User: The target is a DUF4180 domain-containing protein from Spirochaetia: MRFEIIERQGMSIARVKSHHVLIRDVDTALDLMADAYYQAKTRRLILDADAFDPRFFDLSTRLAGDILQKFVTYSVKLAIVGSFSQVTSKSLRDFIRESNQGTDIFFCNSDDEAVQRLAM

The starting binder is a nanobody: QVQLVESGGGLVQAGGSLRLACIASGRTDDLLLMAWFRQAPGKEREFVAAITRSGRRTYYGESVKGRFTISRDNAKNTVYLQMNRLKPEDTAVYFCAAPDLPDDEDYDSGGYEFWGQGTQVTVSS

Predicted structure:
């Protein structure tokens, strides 16, 4: 796992790079948030959708709700980069739309979009 | 809320070892980190070590890295600090701490709302 630091509009953003799933449950999400703070000195993260256990995107597991609540609780802003325009599940599309109307958790189709949303 | 109680402090000769414990109670399920800080007389509080809820991530202050080990036993809601090769400059009151639901962005000195009463560690020559 590696952090690439992006400076934008006076804010430090950590782009997380990994060949493996990083977030499988609440504990692994908390581990990542702590690492970002201690190693990259930021609470603004960009993750690939592939860094999440596939169950995260199955809303019936409640995994997304449980995990994303911790990001909000600890004031960690998160952008998830993936092919979200191709999502066919109506419930997942509605969840993504609702999340993107907020200020903390963003589902983005590109790194450029992710940086723009986190730098606001 | 969260209550933290430290134990295991005492007097030890330089080069010796001590093991501190911090027992957490209350609403502990949501804590991101538990940490140890220390404060010597007339000095600012110093970050010693921190551990995540999973126990898989640990962080150390530079002055203790390689000598101190933080660990946890989630079944007992207890965090430990194993202190080896103790030096007189390790003499301080040691505090266990945990963050609240924070606005604060600095886990090294701020952003901790819950603190124990402290346990004295004294290292003699």
């Amino acid at each position: 796992m590696r952090f690439e630091i992006i400076e934008r509009q006076g804010m430090s953003i950590a782009r997380v790079k990994s060949h493996h799933v990083l977030i499988r449950d609440v504990d692994t999400a908390l581990d990542l948030m702590a690492d970002a703070y201690y190693q990259a000195k930021t609470r603004r993260l960009i993750l690939d959708a592939d860094a999440f256990d596939p169950r995260f995107f199955d809303l019936s597991t409640r995994l997304a709700g449980d995990i994303l609540q911790k990001f909000v609780t600890y004031s960690v802003k998160l952008a998830i980069v993936g092919s979200f325009s191709q999502v066919t599940s109506k419930s997942l599309r509605d969840f993504i739309r609702e999340s993107n109307q907020g200020t903390d958790i963003f589902f983005c189709n590109s790194d450029d979009e992710a940086v723009q949303r986190l730098a606001m | 809320q969260v209550q933290l109680v430290e134990s295991g402090g005492g007097l030890v000769q330089a080069g010796g070892s001590l093991r501190l414990a911090c027992i957490a109670s209350g609403r502990t399920d949501d804590l991101l980190l538990m940490a140890w800080f220390r404060q010597a007389p007339g000095k600012e509080r110093e970050f010693v070590a921190a551990i995540t809820r999973s126990g898989r991530r640990t962080y150390y202050g530079e002055s203790v890295k390689g000598r101190f080990t933080i660990s946890r036993d989630n079944a007992k809601n207890t965090v430990y600090l194993q202190m080896n090769r103790l030096k007189p400059e390790d003499t301080a009151v040691y505090f266990c701490a945990a963050p609240d639901l924070p606005d604060d962005e600095d886990y090294d000195s701020g952003g901790y709302e819950f603190w124990g009463q402290g346990t004295q560690v004294t290292v003699s020559s």

Where does it sit?

Model: It covers a mostly helical surface combining acidic target residues (D27, D31, D35) with nonpolar and aromatic ones (L30, A34, Y37, Y38, Y74). All structures and outcomes here are computed, not measured. Numbering is sequential along each chain, rather than by an antibody scheme.

User: What does Y107E do?

Model: Predicted affinity decreases, so the starting design remains the parent. In CDR3, Y107 rests against target Y37 and R43, whereas glutamate finds no lasting partner.

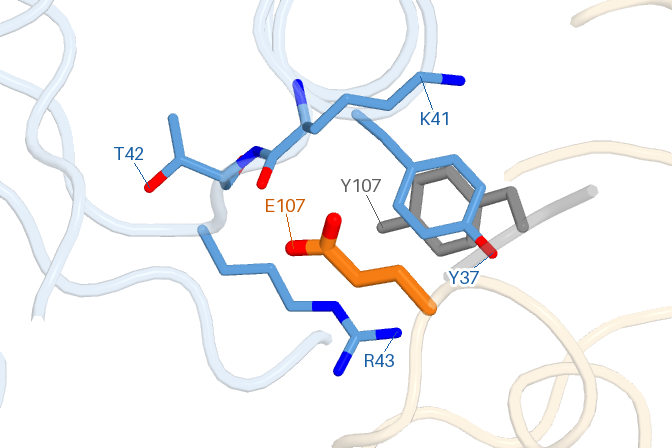
Y107E near target Y37 and R43, with the old side chain gray, the new one orange and target residues blue. Only one of the repeated predictions is pictured each time, with dashes for its possible hydrogen bonds; the text goes by what most predictions agree on, which may be fewer bonds.

User: And R53M/Y59L/P102L?

Model: It is predicted to be severely damaging and is dropped. In CDR2, R53 forms a salt bridge with target D27, while Y59 hydrogen-bonds to target D35 and lies against A34 and Y38. In CDR3, P102 meets target Y74. The variant cannot be placed reliably, and no single mutation can be blamed.

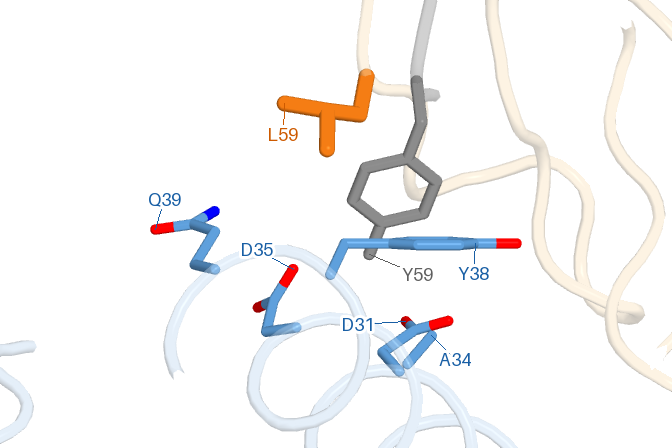
Y59L near target A34, D35 and Y38.

User: What about Y59N/L101V/E105G?

Model: Predicted affinity falls sharply, and the parent stays. In CDR3, L101 only grazes target T73 and E105 has no stable contact. Losing the well-connected Y59 is therefore a plausible cause, though it is not isolated and the new pose is uncertain.

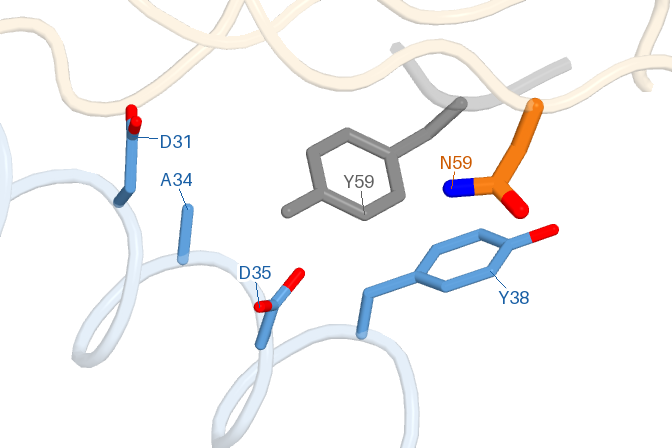
Y59N near target A34, D35 and Y38.

User: How does L32V fare?

Model: It is predicted to be very damaging and is discarded. In CDR1, L32 nestles against target L30 and Y74, with a backbone hydrogen bond to the latter. Valine yields no dependable pose; it may be too short to fill that space.

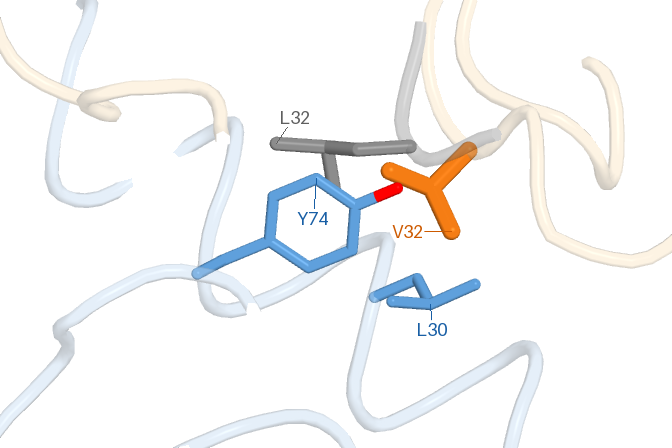
L32V beside target L30 and Y74.

User: What happens with T52S?

Model: Predicted affinity increases, and this variant becomes the parent. In CDR2, T52 hydrogen-bonds to target D31, whereas serine only brushes target D31 and A34. The pose shifts: binder L32 trades target L30 for M33 and A34, and backbone bonding to target Y74 passes from binder D30 and L32 to D29. Removing a methyl group may let the nanobody settle differently.

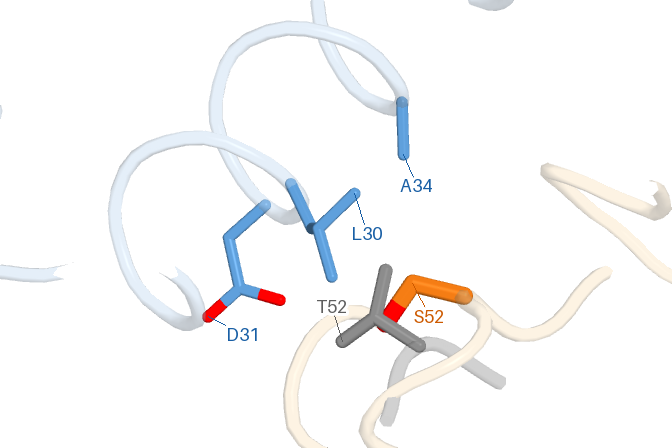
T52S near target L30, D31 and A34.

User: And S54T?

Model: This is predicted to be advantageous and is carried forward. Threonine preserves this CDR2 position's hydrogen bond to target D31 and adds packing against target D27, L30 and D31, probably through its extra methyl group.

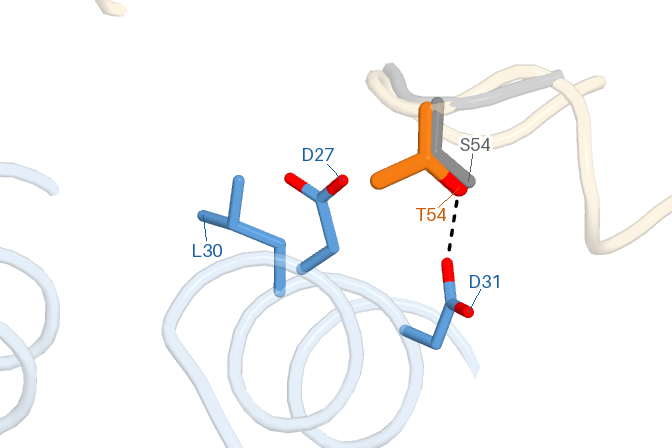
S54T beside target D27, L30 and D31.

User: What does L31V change?

Model: Predicted affinity is about the same, so the parent stays. Either side chain at this CDR1 position only skims target Y74, and losing binder D108's contact with target T42 appears to matter little.

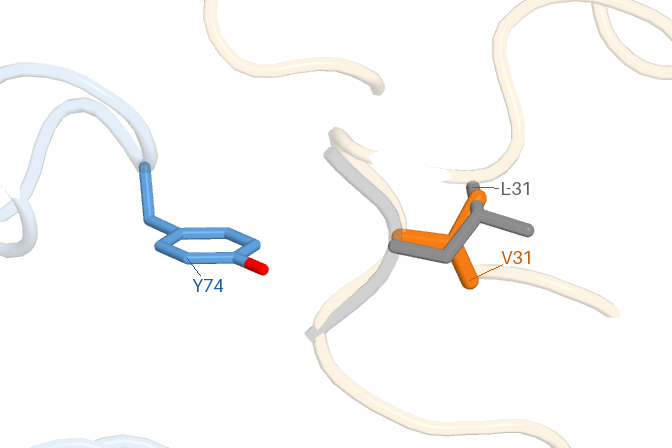
L31V near target Y74.

User: What about R53V/P102A/Y107E?

Model: Predicted affinity rises, and all three mutations are kept. V53 sits against target L30, which arginine only brushes in the parent. A102 loses proline's packing against target R43 and S75, and E107 gives up tyrosine's contacts around target R43. Meanwhile, binder L101 gains packing against target Y37 and R43 and a backbone hydrogen bond to the latter. Y107E alone is unfavorable in the starting design, so the accompanying mutations or altered pose may compensate.

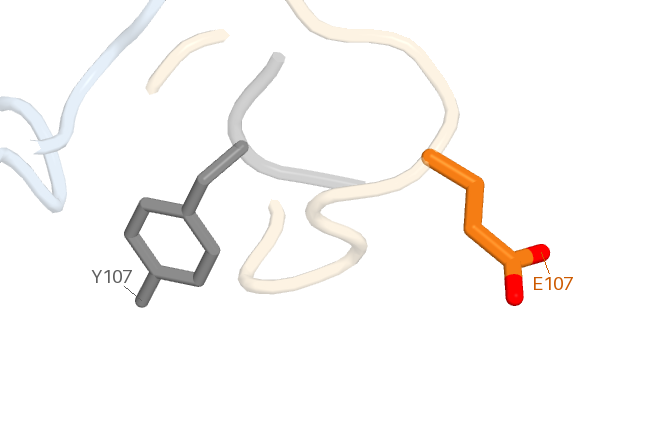
Y107E, with no target residue close enough to be drawn.

User: How about L32N?

Model: Predicted affinity drops steeply, so leucine stays. L32 spans target M33, A34 and Y74, while asparagine retains only the tyrosine contact. A polar amide seems poorly suited to this nonpolar patch.

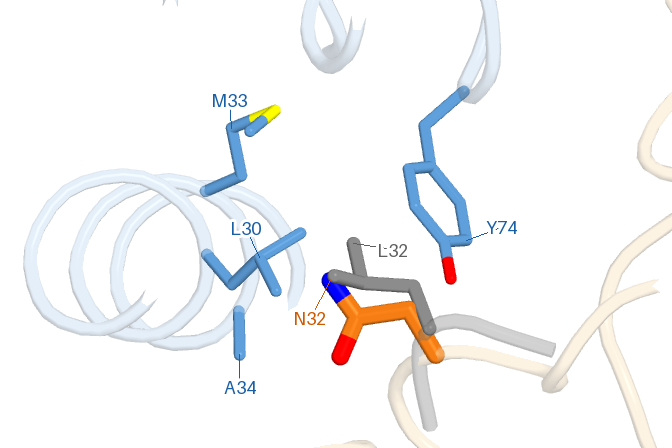
L32N near target L30, M33, A34 and Y74.

User: And D29S/L31V/G110L?

Model: The combination is predicted to be damaging and is not kept. S29 preserves the backbone bond to target Y74, which V31 still grazes. In CDR3, L110 keeps glycine's backbone bond to target Y37 and adds packing against target Y37 and K41. These contacts do not explain the decline.

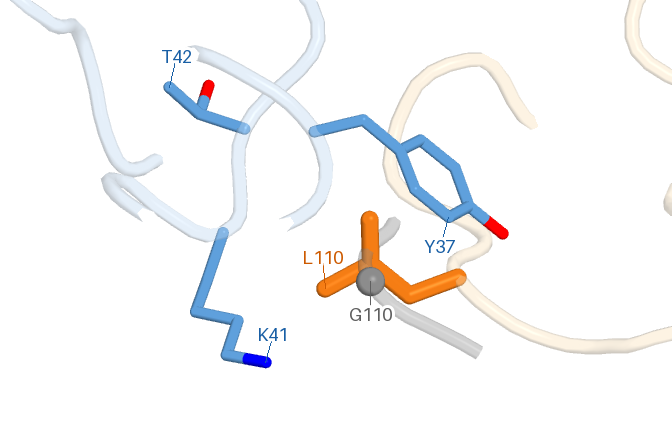
G110L near target Y37, K41 and T42.

User: What does L32K/L101T/S109W do?

Model: Predicted affinity decreases greatly, leaving the parent in place. K32 loses target M33 and A34, and T101 loses target Y37 and R43, although W109 in CDR3 gains packing against target Y37 and K41. A charge at position 32 is a likely liability, given the other substitutions there, but its effect is not isolated.

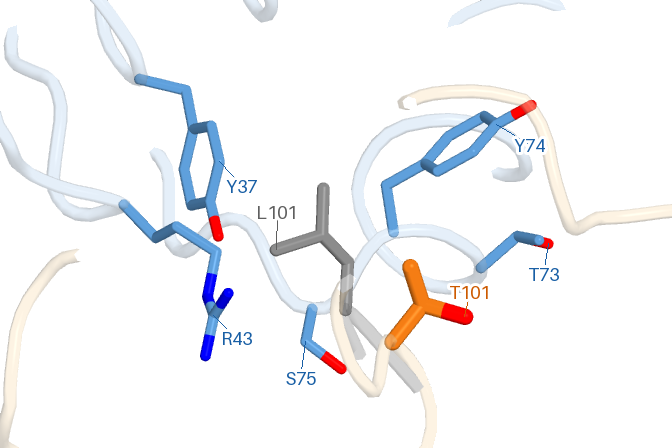
L101T near target Y37, R43, Y74 and S75.

User: What about Y112F?

Model: It is predicted to be tolerated, without a gain, and is not adopted. In CDR3, Y112 only lightly touches target Y38 and phenylalanine has no persistent contact, so the hydroxyl appears dispensable.

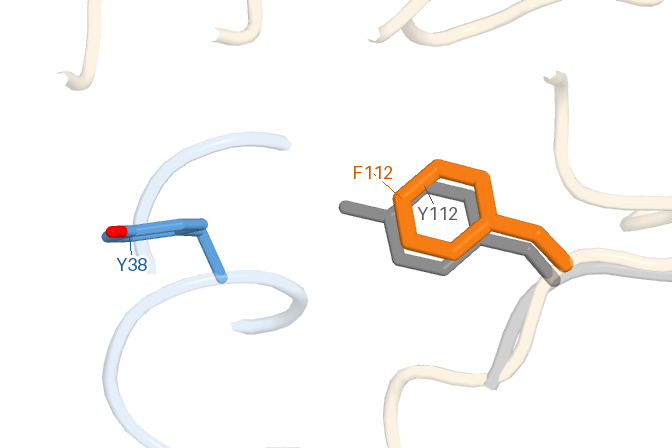
Y112F near target Y38.

User: And D106N?

Model: Predicted affinity hardly moves, so the parent stands. This CDR3 position loses its salt bridge to target R44, but binder E107 forms one instead, which may offset the loss.

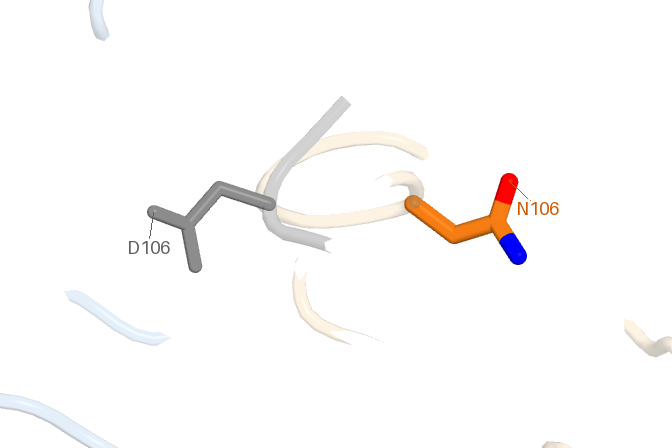
D106N, with no target residue near enough to be shown.

User: How does T54M fare?

Model: Predicted affinity decreases, and threonine is retained. Methionine still lies against target D27 and L30 but loses the packing and hydrogen bond with target D31. Both serine and threonine make that bond, suggesting that a hydroxyl matters here.

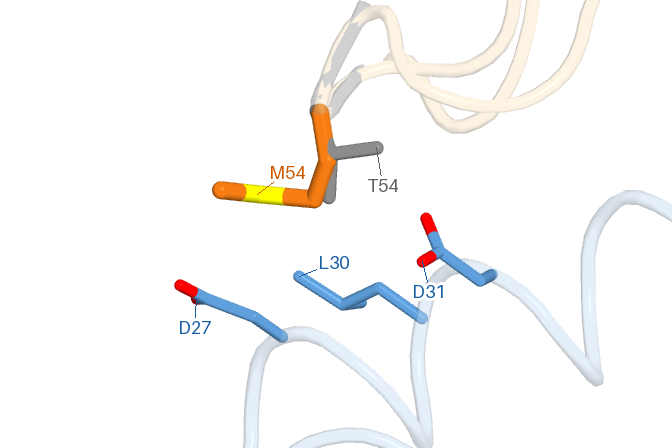
T54M beside target D27, L30 and D31.

User: What happens with D30T/P99I/E113N?

Model: It is predicted to be advantageous and becomes the parent. In CDR1, T30 rests against target T73, which aspartate only grazes. In CDR3, I99 meets target Y37 as proline does, while position 113 has no stable contact either way. Binder L32, L33 and V53 gain packing against target Y37, Y38 and Y74, respectively. A closer fit around these rings may explain the gain, though no single mutation can be credited.

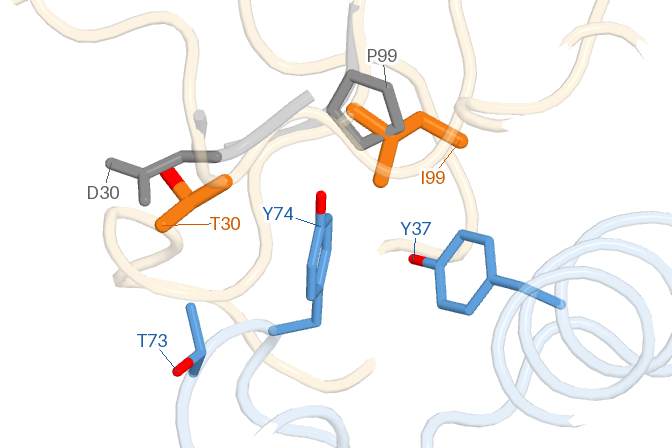
D30T and P99I near target Y37, T73 and Y74.

User: And L32Y/V53T/Y59F?

Model: Predicted affinity falls far below the parent's, and the variant is dropped. In the parent, L32 contacts target M33, A34, Y37 and Y74, V53 meets target L30 and Y74, and Y59 hydrogen-bonds to target D35. No reliable pose emerges, so crowding at 32, polarity at 53 and the missing hydroxyl at 59 are only possible causes.

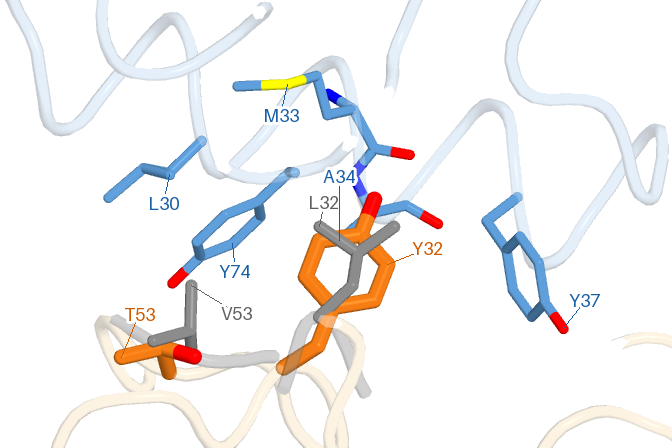
L32Y and V53T near target L30, M33, A34, Y37 and Y74.

User: Which design is best overall?

Model: The one carrying D30T/T52S/R53V/S54T/P99I/P102A/Y107E/E113N has a confidently modelled interface and far higher predicted affinity than the start.

Its sequence is: QVQLVESGGGLVQAGGSLRLACIASGRTDTLLLMAWFRQAPGKEREFVAAISVTGRRTYYGESVKGRFTISRDNAKNTVYLQMNRLKPEDTAVYFCAAIDLADDEDEDSGGYNFWGQGTQVTVSS

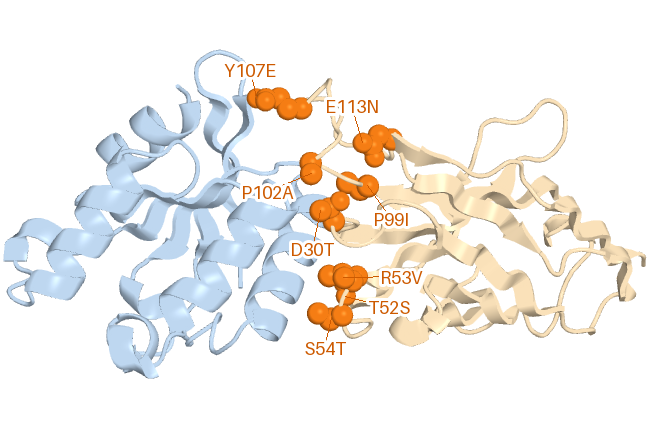
The final complex, with the target pale blue, the binder pale orange and side chains that differ from the start as orange spheres.

User: What does this target want from a binder?

Model: The predictions favor nonpolar side chains against target L30, M33, A34, Y37, Y38 and Y74, supplied by binder L32, L33, F47, V53, I99 and L101. The evidence is clearest for leucine at 32, where both a shorter and a polar replacement sharply lower predicted affinity.

Along target D27, D31 and D35, they favor hydrogen-bond donors and positive charge: binder T54 and Y59 offer hydroxyls, while R56 and R57, never varied, form salt bridges. Nearby, serine is preferred to threonine at 52. Backbone hydrogen bonds to target Y37, R43 and Y74, and a salt bridge from binder D104 to target R43, complete the interface.

The predictions argue against replacing L32, putting methionine at 54 and, less certainly, replacing Y59, which changes only alongside other mutations. Added contacts alone do not assure a predicted gain, as the variant containing G110L shows.